User: The target is a bacterial pre-toxin TG domain-containing protein.

Target sequence: MAVAGLTPVGKGVKMTANAVEAANTVKKAEKLRNATQYSTRIEDKVIAVEKQNLPGTLGATFKDGNYRTVKTTEDINFYRAYGGQAKPNGTFVTTVPAPNKIQAKIDLALLPEWKNTRQYEAVIQAPEGTILQIGRAEKQTTRSGTIFKGDEDQVLLPFGYPSEWIKEVREIPGK

Starting minibinder: MSDKELEEALESVINSYTKKAEKAKSLSEKRRVVREMKKYYEDWVKEYPHLKNTPIVKFLYQIVYWLVELFFN

Predicted complex (target, then binder):
Amino acid sequence: MAVAGLTPVGKGVKMTANAVEAANTVKKAEKLRNATQYSTRIEDKVIAVEKQNLPGTLGATFKDGNYRTVKTTEDINFYRAYGGQAKPNGTFVTTVPAPNKIQAKIDLALLPEWKNTRQYEAVIQAPEGTILQIGRAEKQTTRSGTIFKGDEDQVLLPFGYPSEWIKEVREIPGK
Amino acid sequence: MSDKELEEALESVINSYTKKAEKAKSLSEKRRVVREMKKYYEDWVKEYPHLKNTPIVKFLYQIVYWLVELFFN
Repeated sequence: MAVAGLTPVGKGVKMTANAVEAANTVKKAEKLRNATQYSTRIEDKVIAVEKQNLPGTLGATFKDGNYRTVKTTEDINFYRAYGGQAKPNGTFVTTVPAPNKIQAKIDLALLPEWKNTRQYEAVIQAPEGTILQIGRAEKQTTRSGTIFKGDEDQVLLPFGYPSEWIKEVREIPGK
Repeated sequence: MSDKELEEALESVINSYTKKAEKAKSLSEKRRVVREMKKYYEDWVKEYPHLKNTPIVKFLYQIVYWLVELFFN
């Protein structure tokens, strides 16, 4: 069928093919992430390099203290929820956009005392050749005893990265 | 002291601060320790600016400022 009929029209077929390709890309990334409990969506875009030993407090932000030092083999987009006291140019980032403010808090284990309002999201592109620390976010317990499960991809960018890596800023949906 | 000994001394002091921050019982105390560590690092680099770009001192820069971000956002 065309767009609404018997033969595909270029516009309709393009939009459908793009949607299928996007869905397959997401499916592949999630499959990579599910390979182990410590794998991320970007395992096929990095190579292992000599581990940089983080102090225990930083290492403990990763699930079970499990992180790897890697070098990117292509440009990679990262996502950072920020607002309030949290700045857009921070170094703790993740590999997918936040679906909403509440889910970002739970999945990235963002404690209320950190004063991150999660109002905005920066899209930050790290170029090929960037050294990263990668793993999954460790769970956190609030002062009231609530557990934010974490376990979303956590990436630590080089501190002081150029502001040009921030490609877009957008508002995170309320829910 | 040789340049290498100066770098190793800085690394030792920064590691001591990071362990102190790890042991601190409250966010307020962790913040105080990290602020002191940042000042020590900055004063050290002012004293020995020719060493600020060596691999060791550059990585210590990353450590110090990642911890500042962790506790102050």

All structures and mutation effects here are inferred from computational predictions rather than measured. What does Tyr65Ser do to the binder?

Advisor: Tyr65Ser is predicted to be tolerated, with no clear gain, so the parent sequence stays. Serine at this spot in the binder's third helix still touches target Phe159, as tyrosine does, suggesting that the aromatic ring is dispensable.

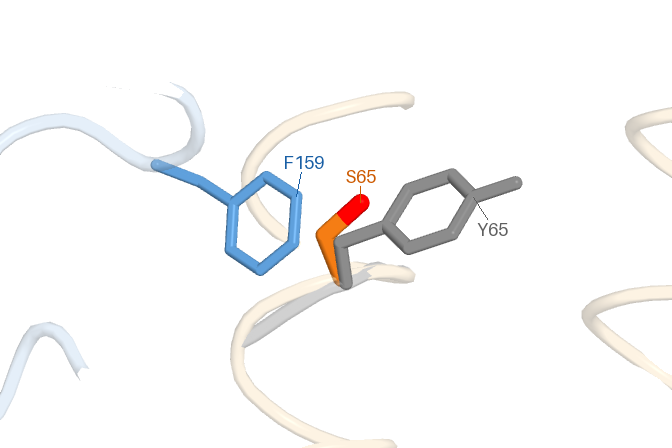
Tyr65Ser beside target Phe159, with the old side chain gray, the new one orange and target residues blue. These views use one predicted model apiece and draw its polar contacts as dashes; the discussion ignores those that don't recur across predictions.

User: What about Glu69Met?

Advisor: Glu69Met is predicted to impair binding severely and is discarded. From the third helix, glutamate forms a salt bridge with target Arg80 and hydrogen bonds with the backbone and side chain of target Thr91. Methionine only rests against the target's Gly90 and Phe159. Nonpolar contact probably cannot replace the carboxylate's polar interactions.

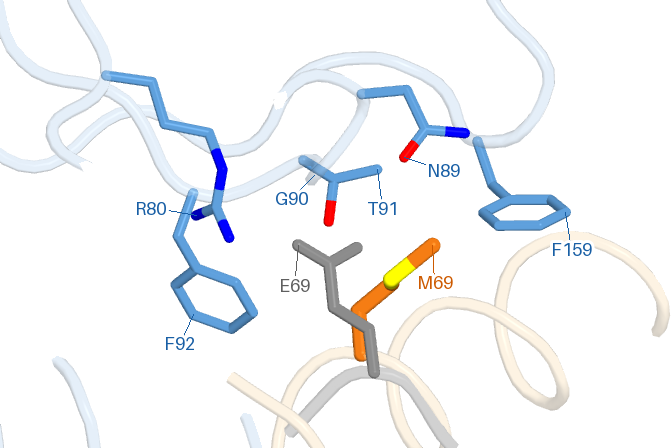
Glu69Met with target Arg80, Gly90, Thr91 and Phe159.

User: How does Glu22Phe fare?

Advisor: It is predicted to be very damaging, so glutamate stays. This position in the first helix lies against target Gly56, and phenylalanine also reaches target Thr57. That added contact does not explain the loss, though a rigid ring may be too bulky so near the target's helix.

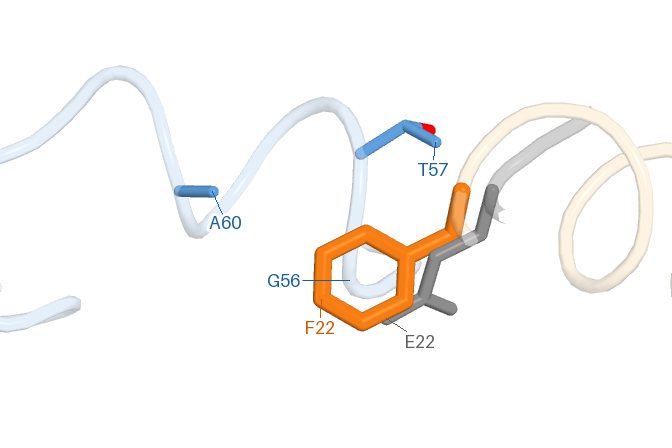
Glu22Phe near target Gly56, Thr57 and Ala60.

User: And Gln62Val?

Advisor: Gln62Val is predicted to impair binding greatly and is dropped. Glutamine, in the third helix, contacts target Pro158 and Phe159 and hydrogen bonds to the latter's backbone. The variant cannot be placed reliably on the target, so its contacts are unknown, but valine's side chain has no way to make that bond.

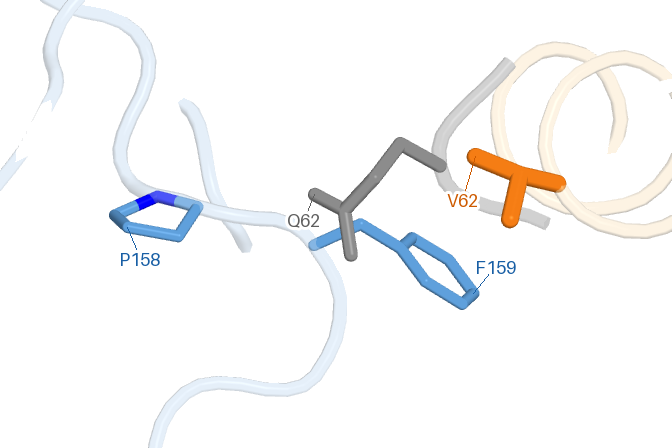
Gln62Val with target Pro158 and Phe159.

User: What happens with Ile63Met?

Advisor: This mutation is predicted to be highly damaging, leaving the parent sequence unchanged. Isoleucine in the third helix sits against target Leu54 and Pro55. Methionine retains only the proline, which binder Leu67 now touches too. A compact, branched side chain may fit this target loop better than a long, flexible one.

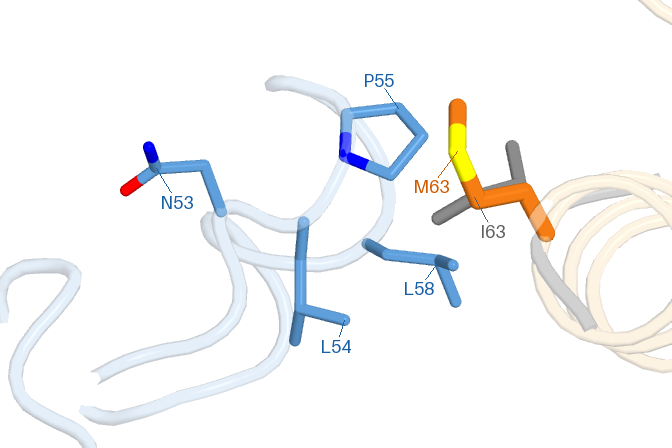
Ile63Met beside target Asn53, Leu54, Pro55 and Leu58.

User: What is the effect of Tyr65Val?

Advisor: Tyr65Val is predicted to impair binding sharply and is not kept. Valine still meets target Phe159, while binder Trp66 loses that residue and gains target Gln133. These shifts offer no clear explanation. Since serine is tolerated, losing the ring is an unlikely cause; valine's branching next to the backbone may suit this helical site poorly.

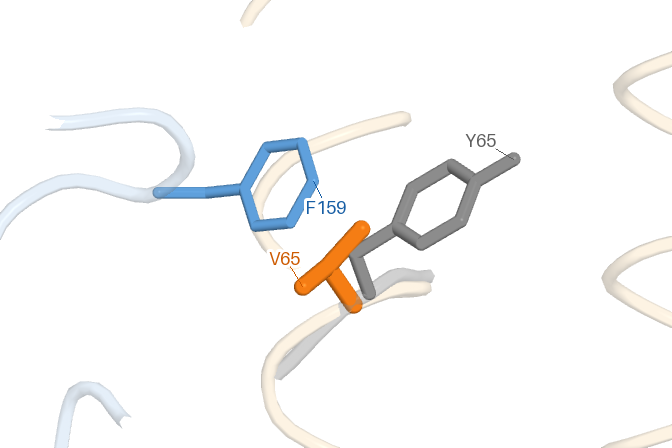
Tyr65Val next to target Phe159.

User: How about Trp66Tyr?

Advisor: Trp66Tyr is predicted to be damaging, so tryptophan remains. It extends from the third helix among the target's Leu54, Leu58, Thr91, Leu156 and Phe159, and hydrogen bonds to the backbone of target Leu157. Tyrosine preserves all of this except the Leu54 contact. Its smaller ring probably fills the largely hydrophobic pocket less completely.

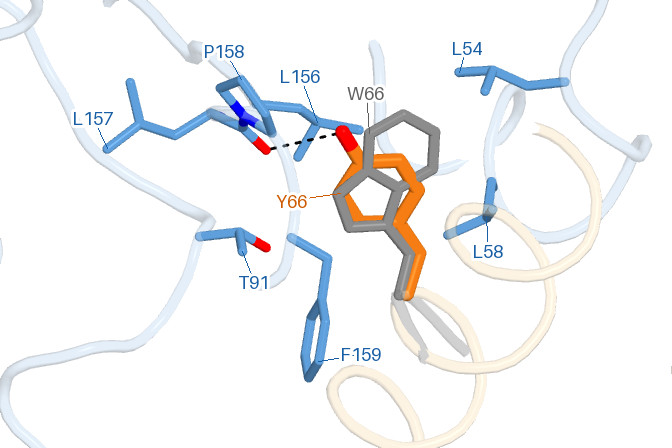
Trp66Tyr among target Leu54, Leu58, Thr91, Leu156, Leu157 and Phe159.

User: What does Glu69Lys do?

Advisor: It is predicted to be severely damaging and is set aside. The salt bridge to target Arg80 and the hydrogen bonds to target Thr91 disappear, leaving lysine against target Phe159. Lysine's charged amine cannot accept hydrogen bonds as a carboxylate does, and the arginine may also repel it.

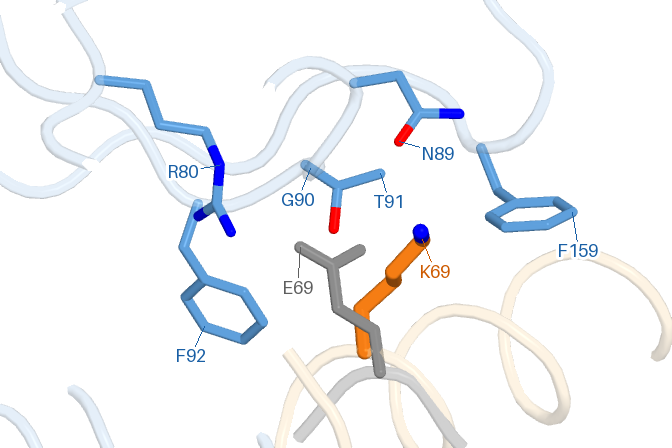
Glu69Lys with target Arg80, Thr91, Phe92 and Phe159.

User: And Glu69Asp?

Advisor: Glu69Asp is predicted to improve binding, and this variant becomes the parent sequence. Aspartate keeps the hydrogen bonds to target Thr91 and touches target Phe159, which binder Trp66 no longer contacts. The salt bridge is lost, but binder Asn73 now hydrogen bonds to target Arg80. Taken with methionine and lysine, this suggests that a carboxylate bonded to Thr91 matters more than the salt bridge. The shorter side chain may also let the binder's tail approach the arginine.

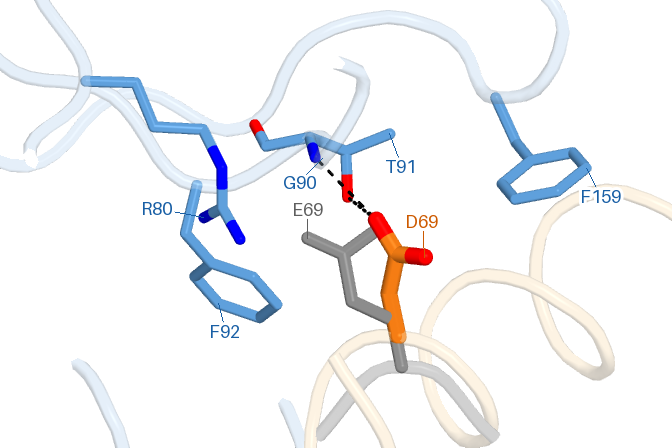
Glu69Asp beside target Arg80, Gly90, Thr91, Phe92 and Phe159.

User: How does Glu22Ala compare with this parent sequence?

Advisor: Glu22Ala is predicted to be tolerated, but brings no advantage and is not adopted. Glutamate's contact with target Gly56 gives way to a faint one with target Thr57. The charge therefore seems unnecessary here, which fits the idea that phenylalanine's problem is bulk.

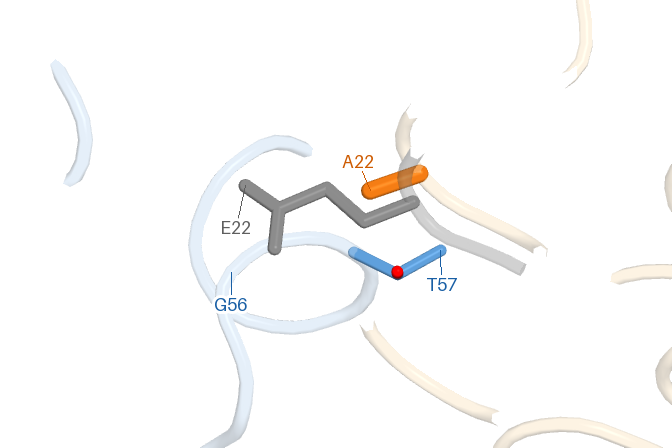
Glu22Ala near target Gly56 and Thr57.

User: What about Leu70Ser?

Advisor: Leu70Ser is predicted to impair binding heavily, so leucine is retained. Near the end of the third helix, it spans target Thr61 and Phe92, whereas serine reaches only Phe92. A small polar side chain probably leaves too much of this patch uncovered.

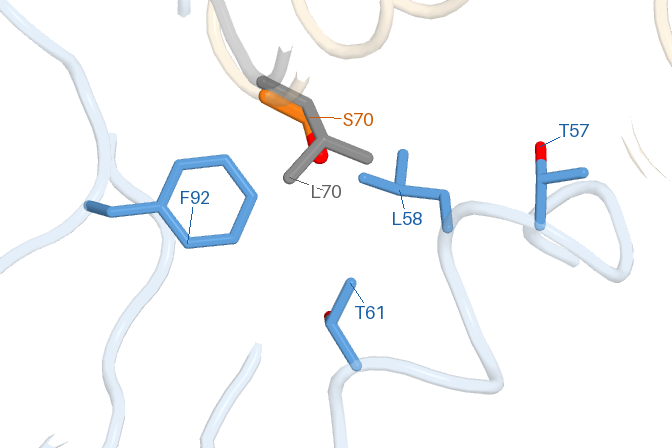
Leu70Ser with target Thr57, Leu58, Thr61 and Phe92.

User: What comes of Ala21Leu?

Advisor: Ala21Leu is predicted to be advantageous and joins Glu69Asp in the parent sequence. Alanine in the first helix only grazes target Thr57, while leucine settles against it. Neighboring binder Glu22 also gains a hydrogen bond to the backbone of target Gly56. The longer nonpolar side chain plausibly closes a gap between the binder and target helices.

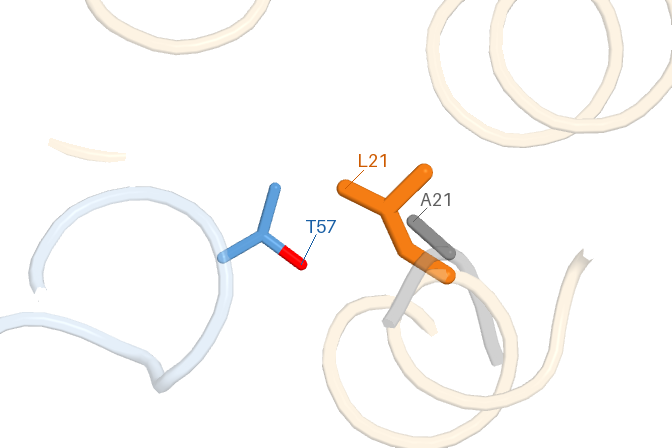
Ala21Leu beside target Thr57.

User: How does Gln62Leu turn out?

Advisor: It is predicted to be very damaging and is dropped. As with valine, no dependable bound arrangement emerges for comparison. Leucine is close to glutamine in size but lacks its amide, supporting the inference that the hydrogen bond to the backbone of target Phe159 matters.

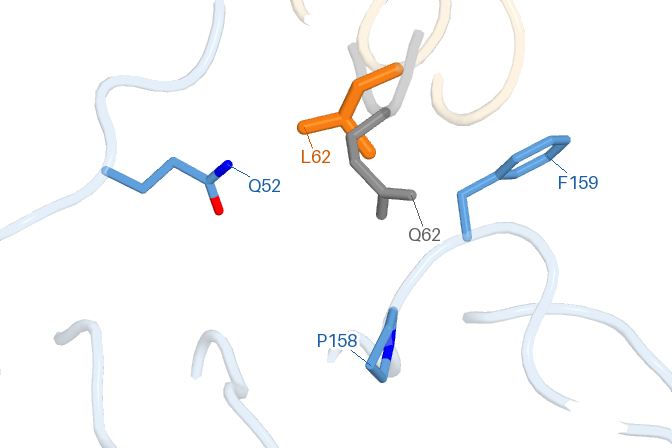
Gln62Leu with target Gln52, Pro158 and Phe159.

User: And Trp66Ser?

Advisor: Trp66Ser is predicted to impair binding drastically, so the parent sequence stands. Serine touches target Leu58 and hydrogen bonds to target Thr91, but gives up the target's Leu54, Gln133, Leu156 and Leu157. Nearby, binder Gln62 trades its bond to target Phe159 for bonds to Gln133 and Leu157, and binder Asp69 loses its bond to the Thr91 side chain. Removing the large ring appears both to empty the pocket and to disturb its neighbors.

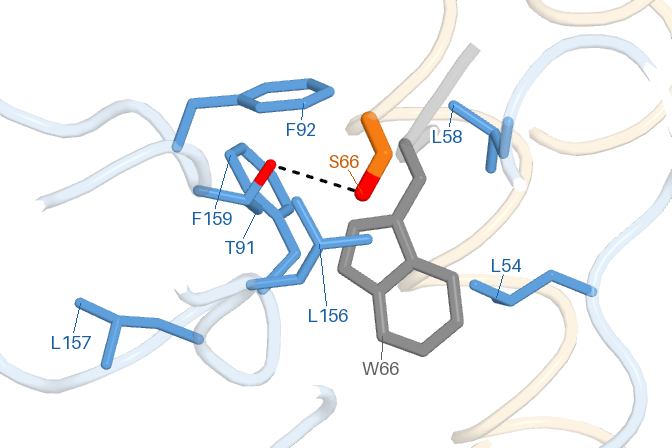
Trp66Ser among target Leu54, Leu58, Thr91, Leu156 and Leu157.

User: What is the result of Leu21Phe?

Advisor: This mutation is predicted to be strongly damaging, and leucine stays. Both side chains contact target Thr57, and binder Ile63 picks up target Leu54, so the contacts do not account for the decline. The space may suit something larger than alanine without accommodating a broad, flat ring.

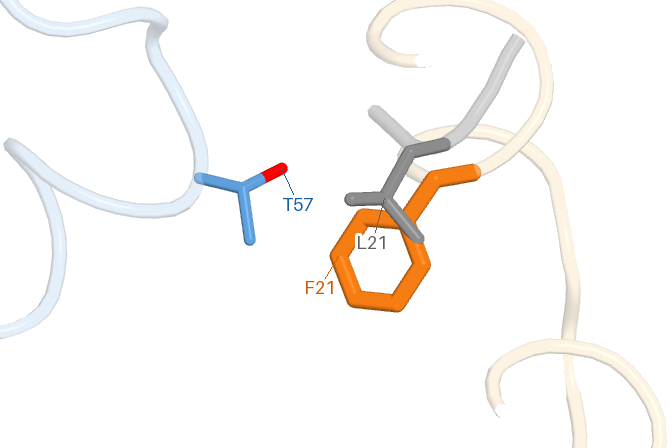
Leu21Phe next to target Thr57.

User: What does Leu70Trp do?

Advisor: Leu70Trp is predicted to leave binding about the same and is not carried forward. Tryptophan keeps target Thr61 and Phe92 and extends to target Trp114 and Gln140, while binder Asp69 shifts its packing from target Thr91 to Phe92. There seems to be room for a large hydrophobic residue, though leucine may already cover what matters.

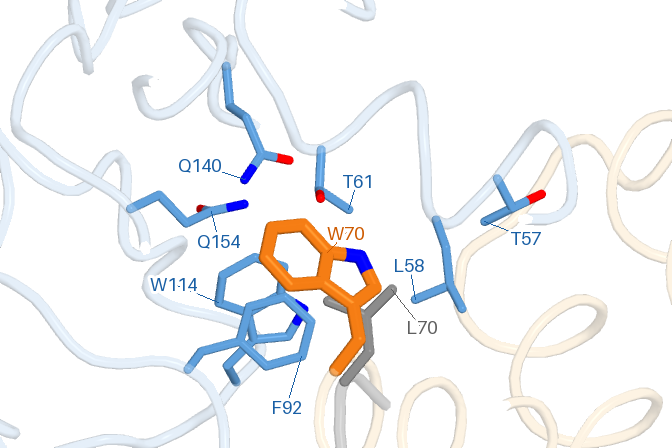
Leu70Trp with target Thr61, Phe92, Trp114 and Gln140.

User: How about Tyr61Arg?

Advisor: Tyr61Arg is predicted to be tolerated without benefit, so tyrosine is kept. It leans on target Phe159 from the third helix, whereas arginine hardly reaches that residue. Binder Asp69 also gains contact with target Phe92. As at binder position 65, an aromatic partner for Phe159 looks optional.

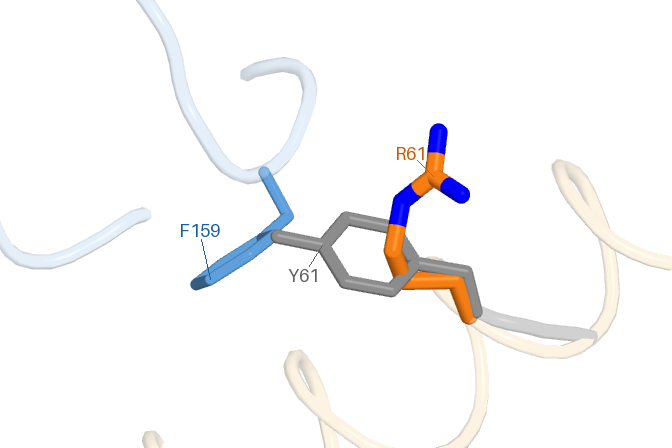
Tyr61Arg beside target Phe159.

User: Which design is best overall?

Advisor: The variant carrying Ala21Leu and Glu69Asp is predicted to bind far better than the starting design, and its interface is modelled with confidence.

Final sequence: MSDKELEEALESVINSYTKKLEKAKSLSEKRRVVREMKKYYEDWVKEYPHLKNTPIVKFLYQIVYWLVDLFFN

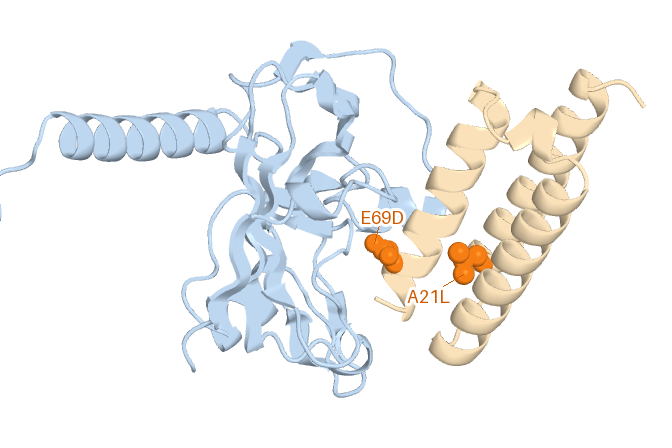
The final complex, with the target pale blue, the binder pale orange and the side chains from Ala21Leu and Glu69Asp as orange spheres.

User: What does this target want from a binder?

Advisor: The predictions favor a third helix that combines hydrophobic packing with well-placed hydrogen bonds. For packing, they prefer tryptophan at binder position 66 among the target's leucines, isoleucine at 63 against target Pro55, and a substantial hydrophobic residue at 70 over target Thr61 and Phe92. For hydrogen bonding, they prefer glutamine at 62 for the backbone of target Phe159, and a carboxylate at 69, ideally aspartate, for target Thr91. In the first helix, leucine at 21 is favored against target Thr57.

Some binder positions are more forgiving: 22 accepts alanine, 61 arginine and 65 serine. The predictions argue against phenylalanine at 21 or 22, valine or leucine at 62, methionine at 63, valine at 65, methionine or lysine at 69, and shrinking 66 or 70. Fit and hydrogen bonding appear to count for more than simply reaching additional target residues.